A protein surface built largely from β-strands poses a mixed chemical problem. Backbone groups, nonpolar side chains and charges lie close together, and a binder must compensate for the water it strips from them. The target here, a Cupin 2 conserved barrel domain-containing protein from Pseudomonadaceae, presented such a surface to a 63-residue minibinder.

Target sequence: MDPVEGSSVHGDAFDLQLRPFALGESVMGGVGDLGEEVGAVVEGSFDVFAADECYSLSAGEAIIIPPHEPRRWVCTSAAGLLYRVIVRMGTVQEGVS

Starting binder: SPSFSNINKQILLMRAEYRKKGEEEKPAKYKIPLDPDFKPEEEIEELKEFYEEMDRLIKEILQ

Here is the predicted structure of the unmutated complex.
Amino acid sequence: MDPVEGSSVHGDAFDLQLRPFALGESVMGGVGDLGEEVGAVVEGSFDVFAADECYSLSAGEAIIIPPHEPRRWVCTSAAGLLYRVIVRMGTVQEGVS
Amino acid sequence: SPSFSNINKQILLMRAEYRKKGEEEKPAKYKIPLDPDFKPEEEIEELKEFYEEMDRLIKEILQ
């Protein structure tokens, strides 16, 4: 299975990425910096490693990852489609997060 | 199909709920109902319009 090129949009305050994954394909970090992320699984299944935990998600599930938290996504299905919305650090109020 | 508009709306609601709890800075899982016929790659141009709206809303909430 060949991965399809993803699409991304860079807003002033956040980044969006709609990215297809092949089985076992992984990405580390954010789509820029390690901002607050919502990752929504549109198709397939993924593992995401954050906060020294592994979170398994399938289509219809999403996860919020706090800013500054390292993260790594891994596709665990034959094909996956992941929608990531990441708010840039510096647009999230510091000290309260 | 307005499926992509729905997921972006749910993401905004998820962020609001997460921030309202304010307890721990730990990842949290949520359910997002998806239309089984949702084809986001075919709706990418509509996504650009929602990016600009989300960008504006996030700036207003954080200011």

All structures and binding effects described here were computed, and none was measured. The starting binder met the target with two helices, a short strand and the connecting loops. Each design made one replacement in the baseline, meaning the best binder up to that point.

## Design 1: p.Glu25Asp

In the p.Glu25Asp variant, predicted binding was about as strong as in the baseline. This binder loop position only grazed target Pro66 with either side chain. Shortening it preserved the negative charge and cost no substantial contact. Glu25 was retained.

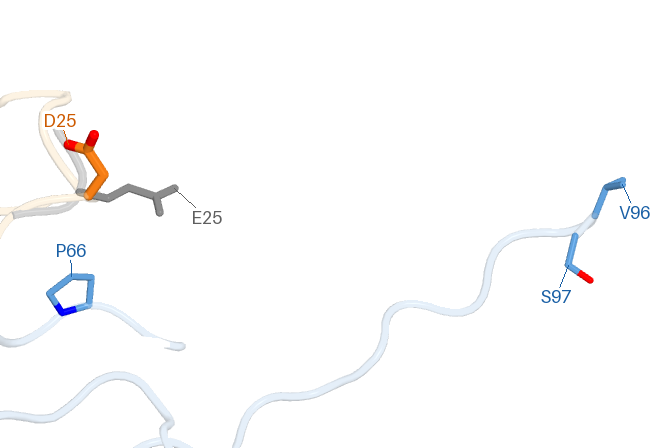
The p.Glu25Asp replacement, with the old side chain in gray, the new one in orange, and target Pro66, Val96 and Ser97 in blue. These views use one predicted model apiece and draw its polar contacts as dashes; some don't hold up in repeat predictions, and the text doesn't count them.

## Design 2: p.Tyr51Val

Taken alone, p.Tyr51Val was expected to bind about as tightly as the baseline. In the binder's second helix, tyrosine had rested against target Phe14 and Leu16, whereas valine met Val9 and Leu16. One nonpolar contact apparently made up for another, and Tyr51 stayed.

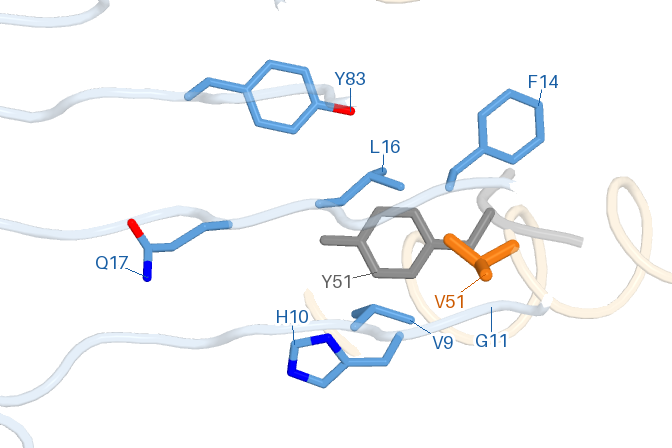
The p.Tyr51Val replacement among target residues including Val9, Phe14 and Leu16.

## Design 3: p.Lys59Arg

Under p.Lys59Arg, modelled binding was essentially unaffected. The second-helix lysine had formed a salt bridge with target Asp12, which arginine only brushed, while binder Tyr51 gained contact with target Val85. Either the bridge contributed little or the new packing offset its loss. The baseline stood.

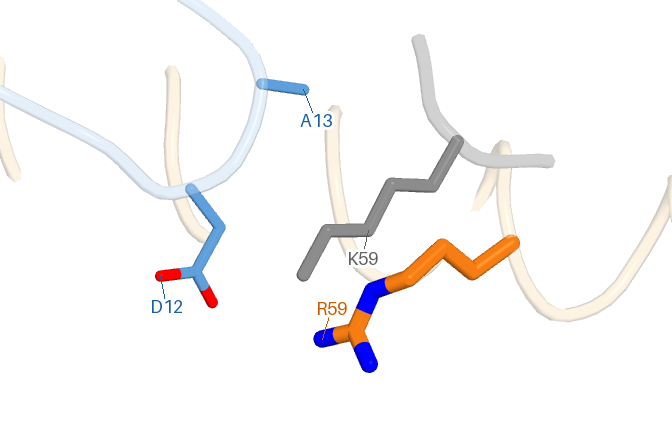
The p.Lys59Arg replacement beside target Asp12 and Ala13.

## Design 4: p.Ile11Lys

Once p.Ile11Lys was in the sequence, predicted affinity was lower. Isoleucine in the first helix had lain against target Val38 and Tyr83, and lysine kept only Val38. Among other shifts, binder Arg19 lost its salt bridge to target Glu36. Placing a charge on this nonpolar patch probably carried a desolvation cost, so Ile11 seemed the better match and was kept.

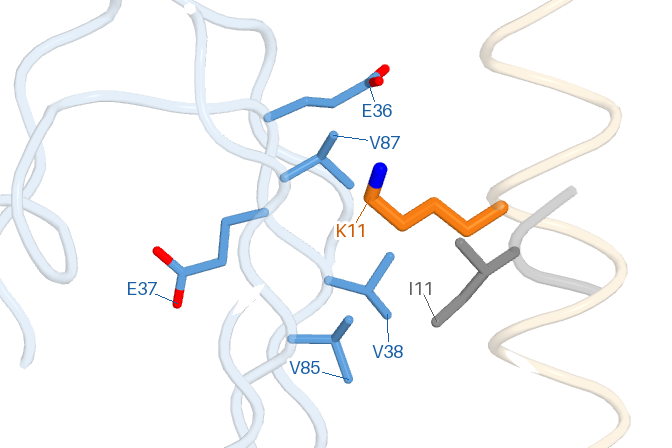
The p.Ile11Lys replacement near target Glu36, Val38 and Val85, with the old binder overlaid on the new pose.

## Design 5: p.Asp35Pro

In the p.Asp35Pro variant, computed binding roughly matched the baseline. Neither loop residue made a lasting target contact. Elsewhere, binder Tyr51 gained target Val85 and binder Ile7 lost target Tyr83. The loop seemed to tolerate proline's restricted backbone, but the replacement was not adopted.

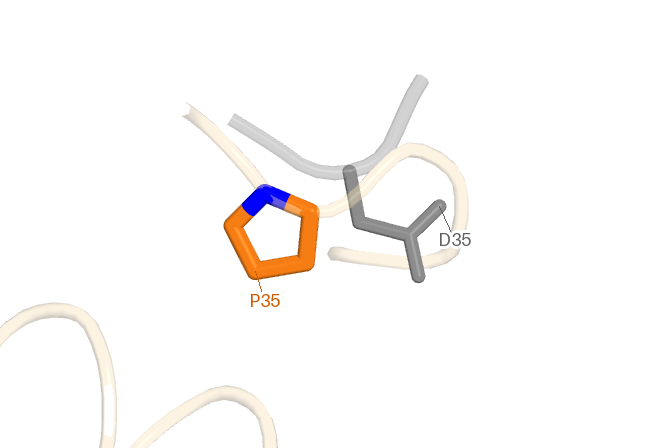
The p.Asp35Pro replacement, with no target residue near enough to draw.

## Design 6: p.Met14Ile

On its own, p.Met14Ile was predicted to bind more tightly than the baseline. Methionine in the first helix had touched target Val38, Ala62 and Ile64, while isoleucine touched only Val38. However, binder Ile11 gained target Val85 and binder Ile32 gained target Ala40, although binder Lys29 lost target Ile63. A shorter, less flexible nonpolar side chain may have let the surrounding surfaces settle together. This design became the baseline.

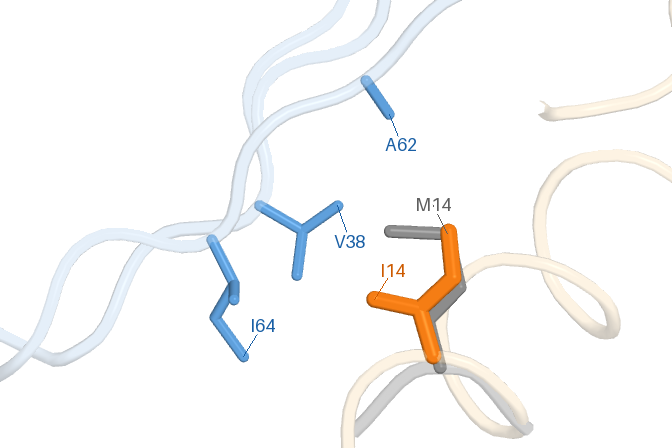
The p.Met14Ile replacement with target Val38, Ala62 and Ile64.

## Design 7: p.Ile61Leu

Under p.Ile61Leu, predicted binding hardly changed. Neither isomer held a steady target contact from the end of the second helix. Binder Lys29 regained target Ile63 without evident benefit, and Ile61 remained.

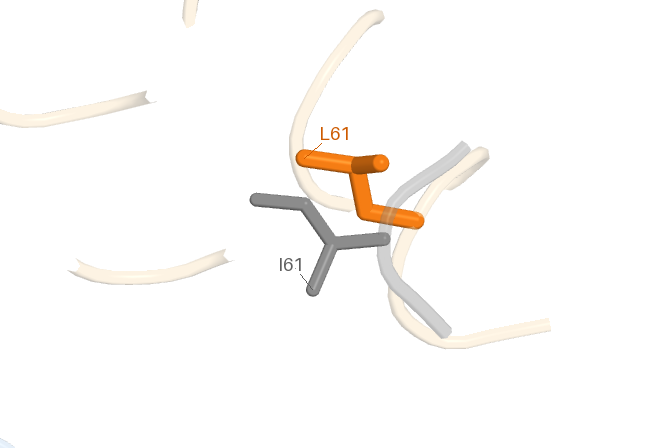
The p.Ile61Leu replacement, with no target residue in drawing range.

## Design 8: p.Ile14Thr

With p.Ile14Thr in the sequence, computed affinity was far lower. Threonine touched target Ile64 instead of Val38, and binder Ile32 lost target Ala40 and Glu61, though binder Arg15 and Lys29 gained contacts. Threonine branches like isoleucine but is smaller and carries a hydroxyl, which probably suited these nonpolar surroundings poorly. Ile14 was retained.

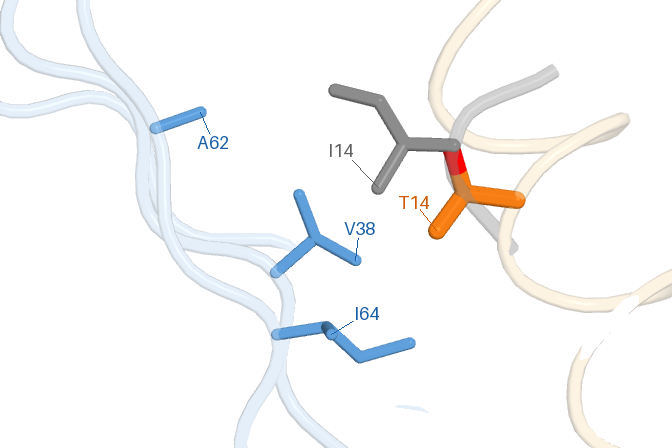
The p.Ile14Thr replacement beside target Val38, Ala62 and Ile64.

## Design 9: p.Lys29Val

In the p.Lys29Val variant, the modelled association was about as strong as in the baseline. On the binder's strand, lysine had lain against target Tyr55 and Leu57 and hydrogen-bonded to the Ser56 backbone. Valine lost that bond and met target Leu57 and Ile63. Its packing and preference for strands may have compensated. Lys29 stayed.

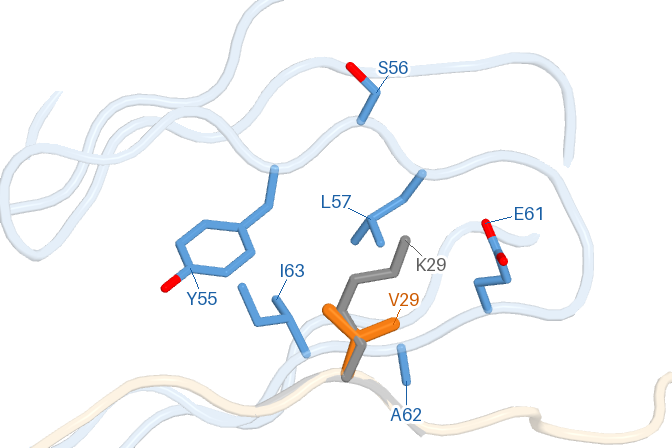
The p.Lys29Val replacement near target Tyr55, Ser56, Leu57 and Ile63.

## Design 10: p.Tyr18Trp

Taken alone, p.Tyr18Trp was expected to hold the target about as tightly as the baseline. The larger ring on the first helix kept tyrosine's contact with target Ile64 and also reached Glu36 and Pro66. Wider coverage brought no clear advantage, for reasons the contacts did not reveal, and Tyr18 was kept.

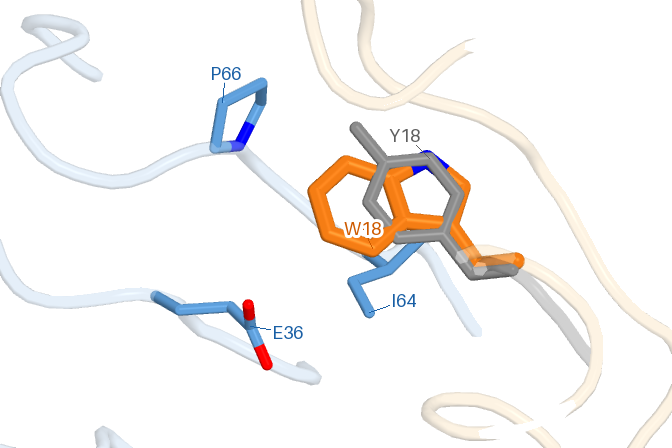
The p.Tyr18Trp replacement with target Glu36, Ile64 and Pro66.

## Design 11: p.Leu62Ile

Under p.Leu62Ile, computed binding was much the same. Near the binder's C-terminus, leucine had skimmed target Val92, and isoleucine found no stable partner. Binder Ile11 also lost target Val85 at no apparent cost. The baseline stood.

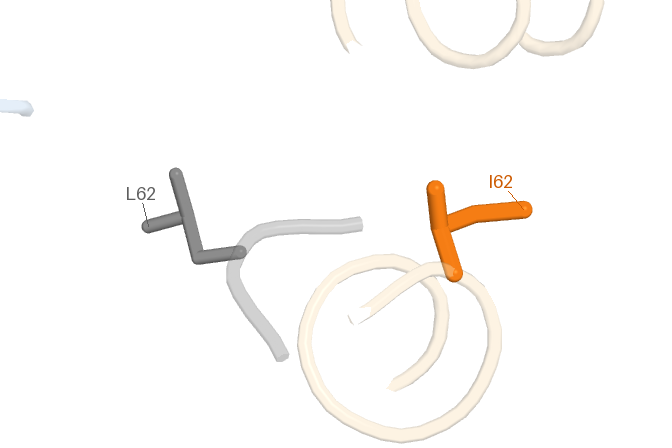
The p.Leu62Ile replacement, with the old binder overlaid on the new pose and no target residue close enough to show.

## Design 12: p.Lys29Phe

Once p.Lys29Phe was introduced, predicted affinity fell. Phenylalanine touched target Leu57 and Glu61, giving up Tyr55 and the hydrogen bond to Ser56, while binder Ile32 lost target Ala40 and Glu61. Because valine had shed the same bond without penalty, the bulky ring was the likelier cause. Lys29 remained.

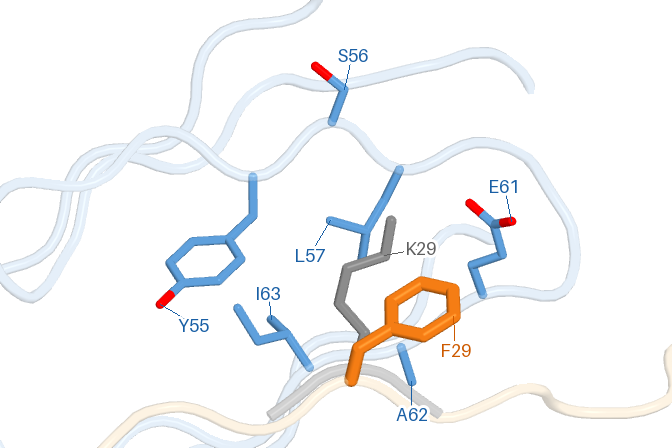
The p.Lys29Phe replacement near target Tyr55, Ser56, Leu57 and Glu61.

## Design 13: p.Leu47Val

In the p.Leu47Val variant, modelled binding was weaker than in the baseline. The second-helix leucine had only grazed target Tyr83 in the baseline, valine made no steady contact, and the binder adopted a different pose. So slight a contact hardly explained the result. Valine's lower helix propensity or altered packing within the binder may have contributed. Leu47 was kept.

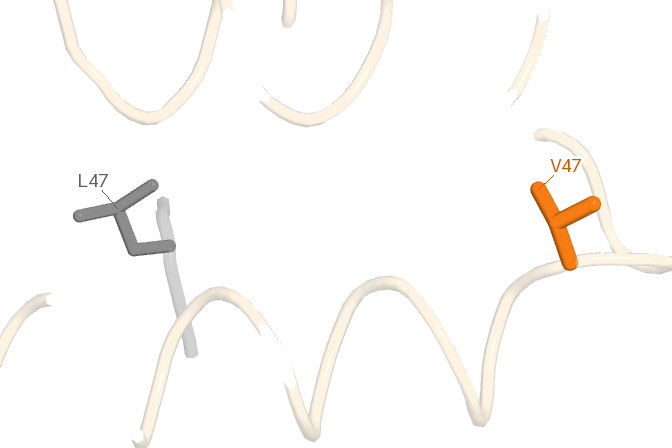
The p.Leu47Val replacement, with the old binder superimposed on the new pose and no target residue in drawing range.

## Design 14: p.Ile14Gly

By itself, p.Ile14Gly was predicted to bind less tightly than the baseline. Glycine lost target Val38, binder Ile11 lost target Val85, and binder Arg15 lost hydrogen bonds to the target backbone. Removing the side chain probably left a gap and loosened the helix. The penalty was smaller than with threonine, suggesting that a polar group here cost more than empty space. Ile14 stayed.

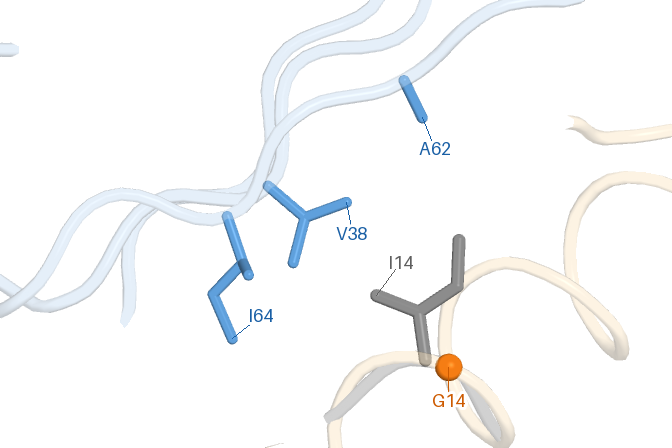
The p.Ile14Gly replacement with target Val38, Ala62 and Ile64.

## Design 15: p.Glu24Lys

Under p.Glu24Lys, expected binding was essentially unaffected. Both side chains merely brushed target Pro66 from the binder's loop, so charge reversal neither made nor broke a salt bridge with the target. Glu24 was retained.

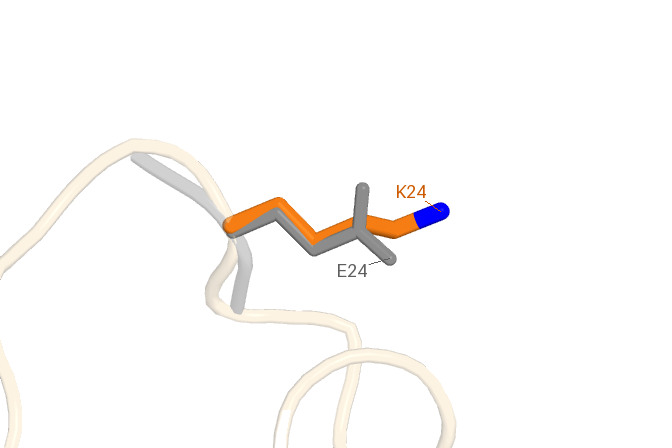
The p.Glu24Lys replacement, with no target residue near enough to draw.

## Design 16: p.Lys26Arg

With p.Lys26Arg in place, computed affinity was about unchanged. The loop lysine had lightly touched target Ile64 and Pro66, whereas arginine formed a salt bridge with target Glu53. Binder Arg15 meanwhile lost its hydrogen bond to the backbone of target Glu36. That loss, or competition from water, may have cancelled the gain. Lys26 remained.

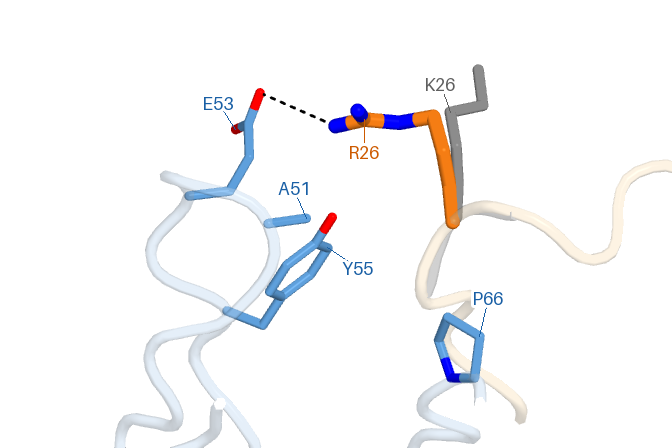
The p.Lys26Arg replacement beside target Ala51, Glu53, Tyr55 and Pro66.

## Design 17: p.Tyr30Thr

In the p.Tyr30Thr variant, predicted binding was weaker than in the baseline. This strand position kept its backbone hydrogen bond with target Ala62 but lost its packing against target Ile64. New contacts elsewhere did not make up the difference, suggesting that the ring added something beyond strand pairing. Tyr30 was kept.

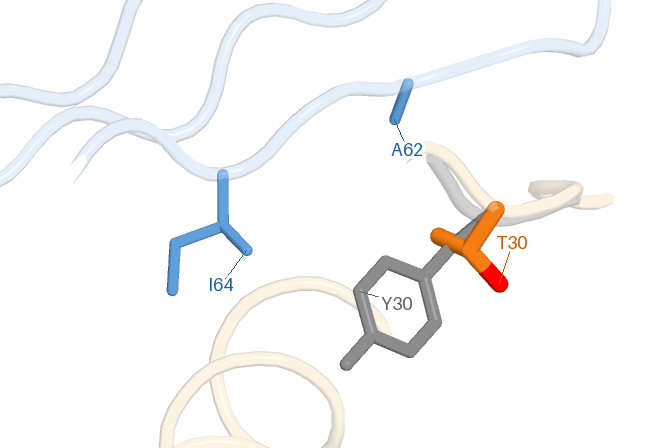
The p.Tyr30Thr replacement with target Ala62 and Ile64.

## Design 18: p.Arg15Leu

Taken alone, p.Arg15Leu was predicted to bind far more tightly than the baseline. The first-helix arginine had formed a salt bridge with target Glu36, hydrogen-bonded to the target backbone at Glu36 and Val85, and touched Val38. Leucine gave up the polar bonds and lay against target Val38 and Val87.

The pose also shifted. Binder Pro2 and Phe4 took over target Val42 and Leu18 from binder Phe38 and Pro40, and binder Ile14 reached target Ile64. Covering the valines without desolvating a charge probably helped, although that effect could not be separated from the shift. The replacement was carried forward.

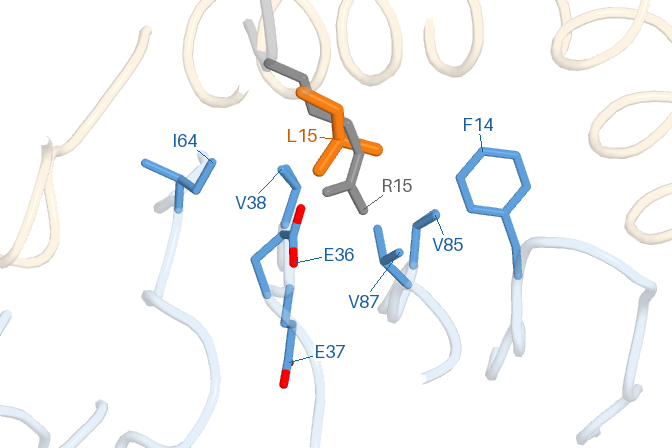
The p.Arg15Leu replacement among target residues including Glu36, Val38, Val85 and Val87.

## What the predictions favored

The best design combined p.Met14Ile and p.Arg15Leu. It had a confidently modelled interface and was predicted to bind far better than the starting binder.

Final sequence: SPSFSNINKQILLILAEYRKKGEEEKPAKYKIPLDPDFKPEEEIEELKEFYEEMDRLIKEILQ

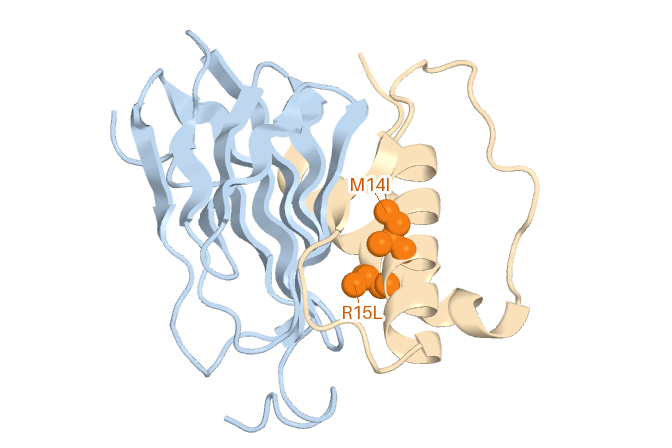
The whole final complex, with the target in pale blue, the binder in pale orange, and the side chains from p.Met14Ile and p.Arg15Leu as orange spheres.

The predictions favored an aliphatic face on the binder's first helix, with Ile11, Ile14 and Leu15 gathered around target Val38 and extending to Ile64, Tyr83, Val85 and Val87. Binder Phe4, Ile7 and Asn8 also engaged target Tyr83, while binder Arg19 paired with target Glu36, though these positions were never varied.

Along the binder's strand, Ala28, Tyr30 and Ile32 formed backbone hydrogen bonds with target Ile64, Ala62 and Gly60, respectively. Position 30 favored its aromatic ring over threonine, and position 29 accepted lysine or valine.

In the final pose, the second helix presented nonpolar Phe50 and Met54 to target Phe14, and Leu57 and Ile61 to target Val9 and Leu16. Replacements in that helix had been tested before the shift, so their tolerance might not carry over.

The models disfavored lysine at binder position 11, threonine or glycine at 14, phenylalanine at 29 and valine at 47, and adjusting peripheral charged residues brought no clear gain. Above all, they favored well-fitted nonpolar side chains around target Val38, next to a paired strand.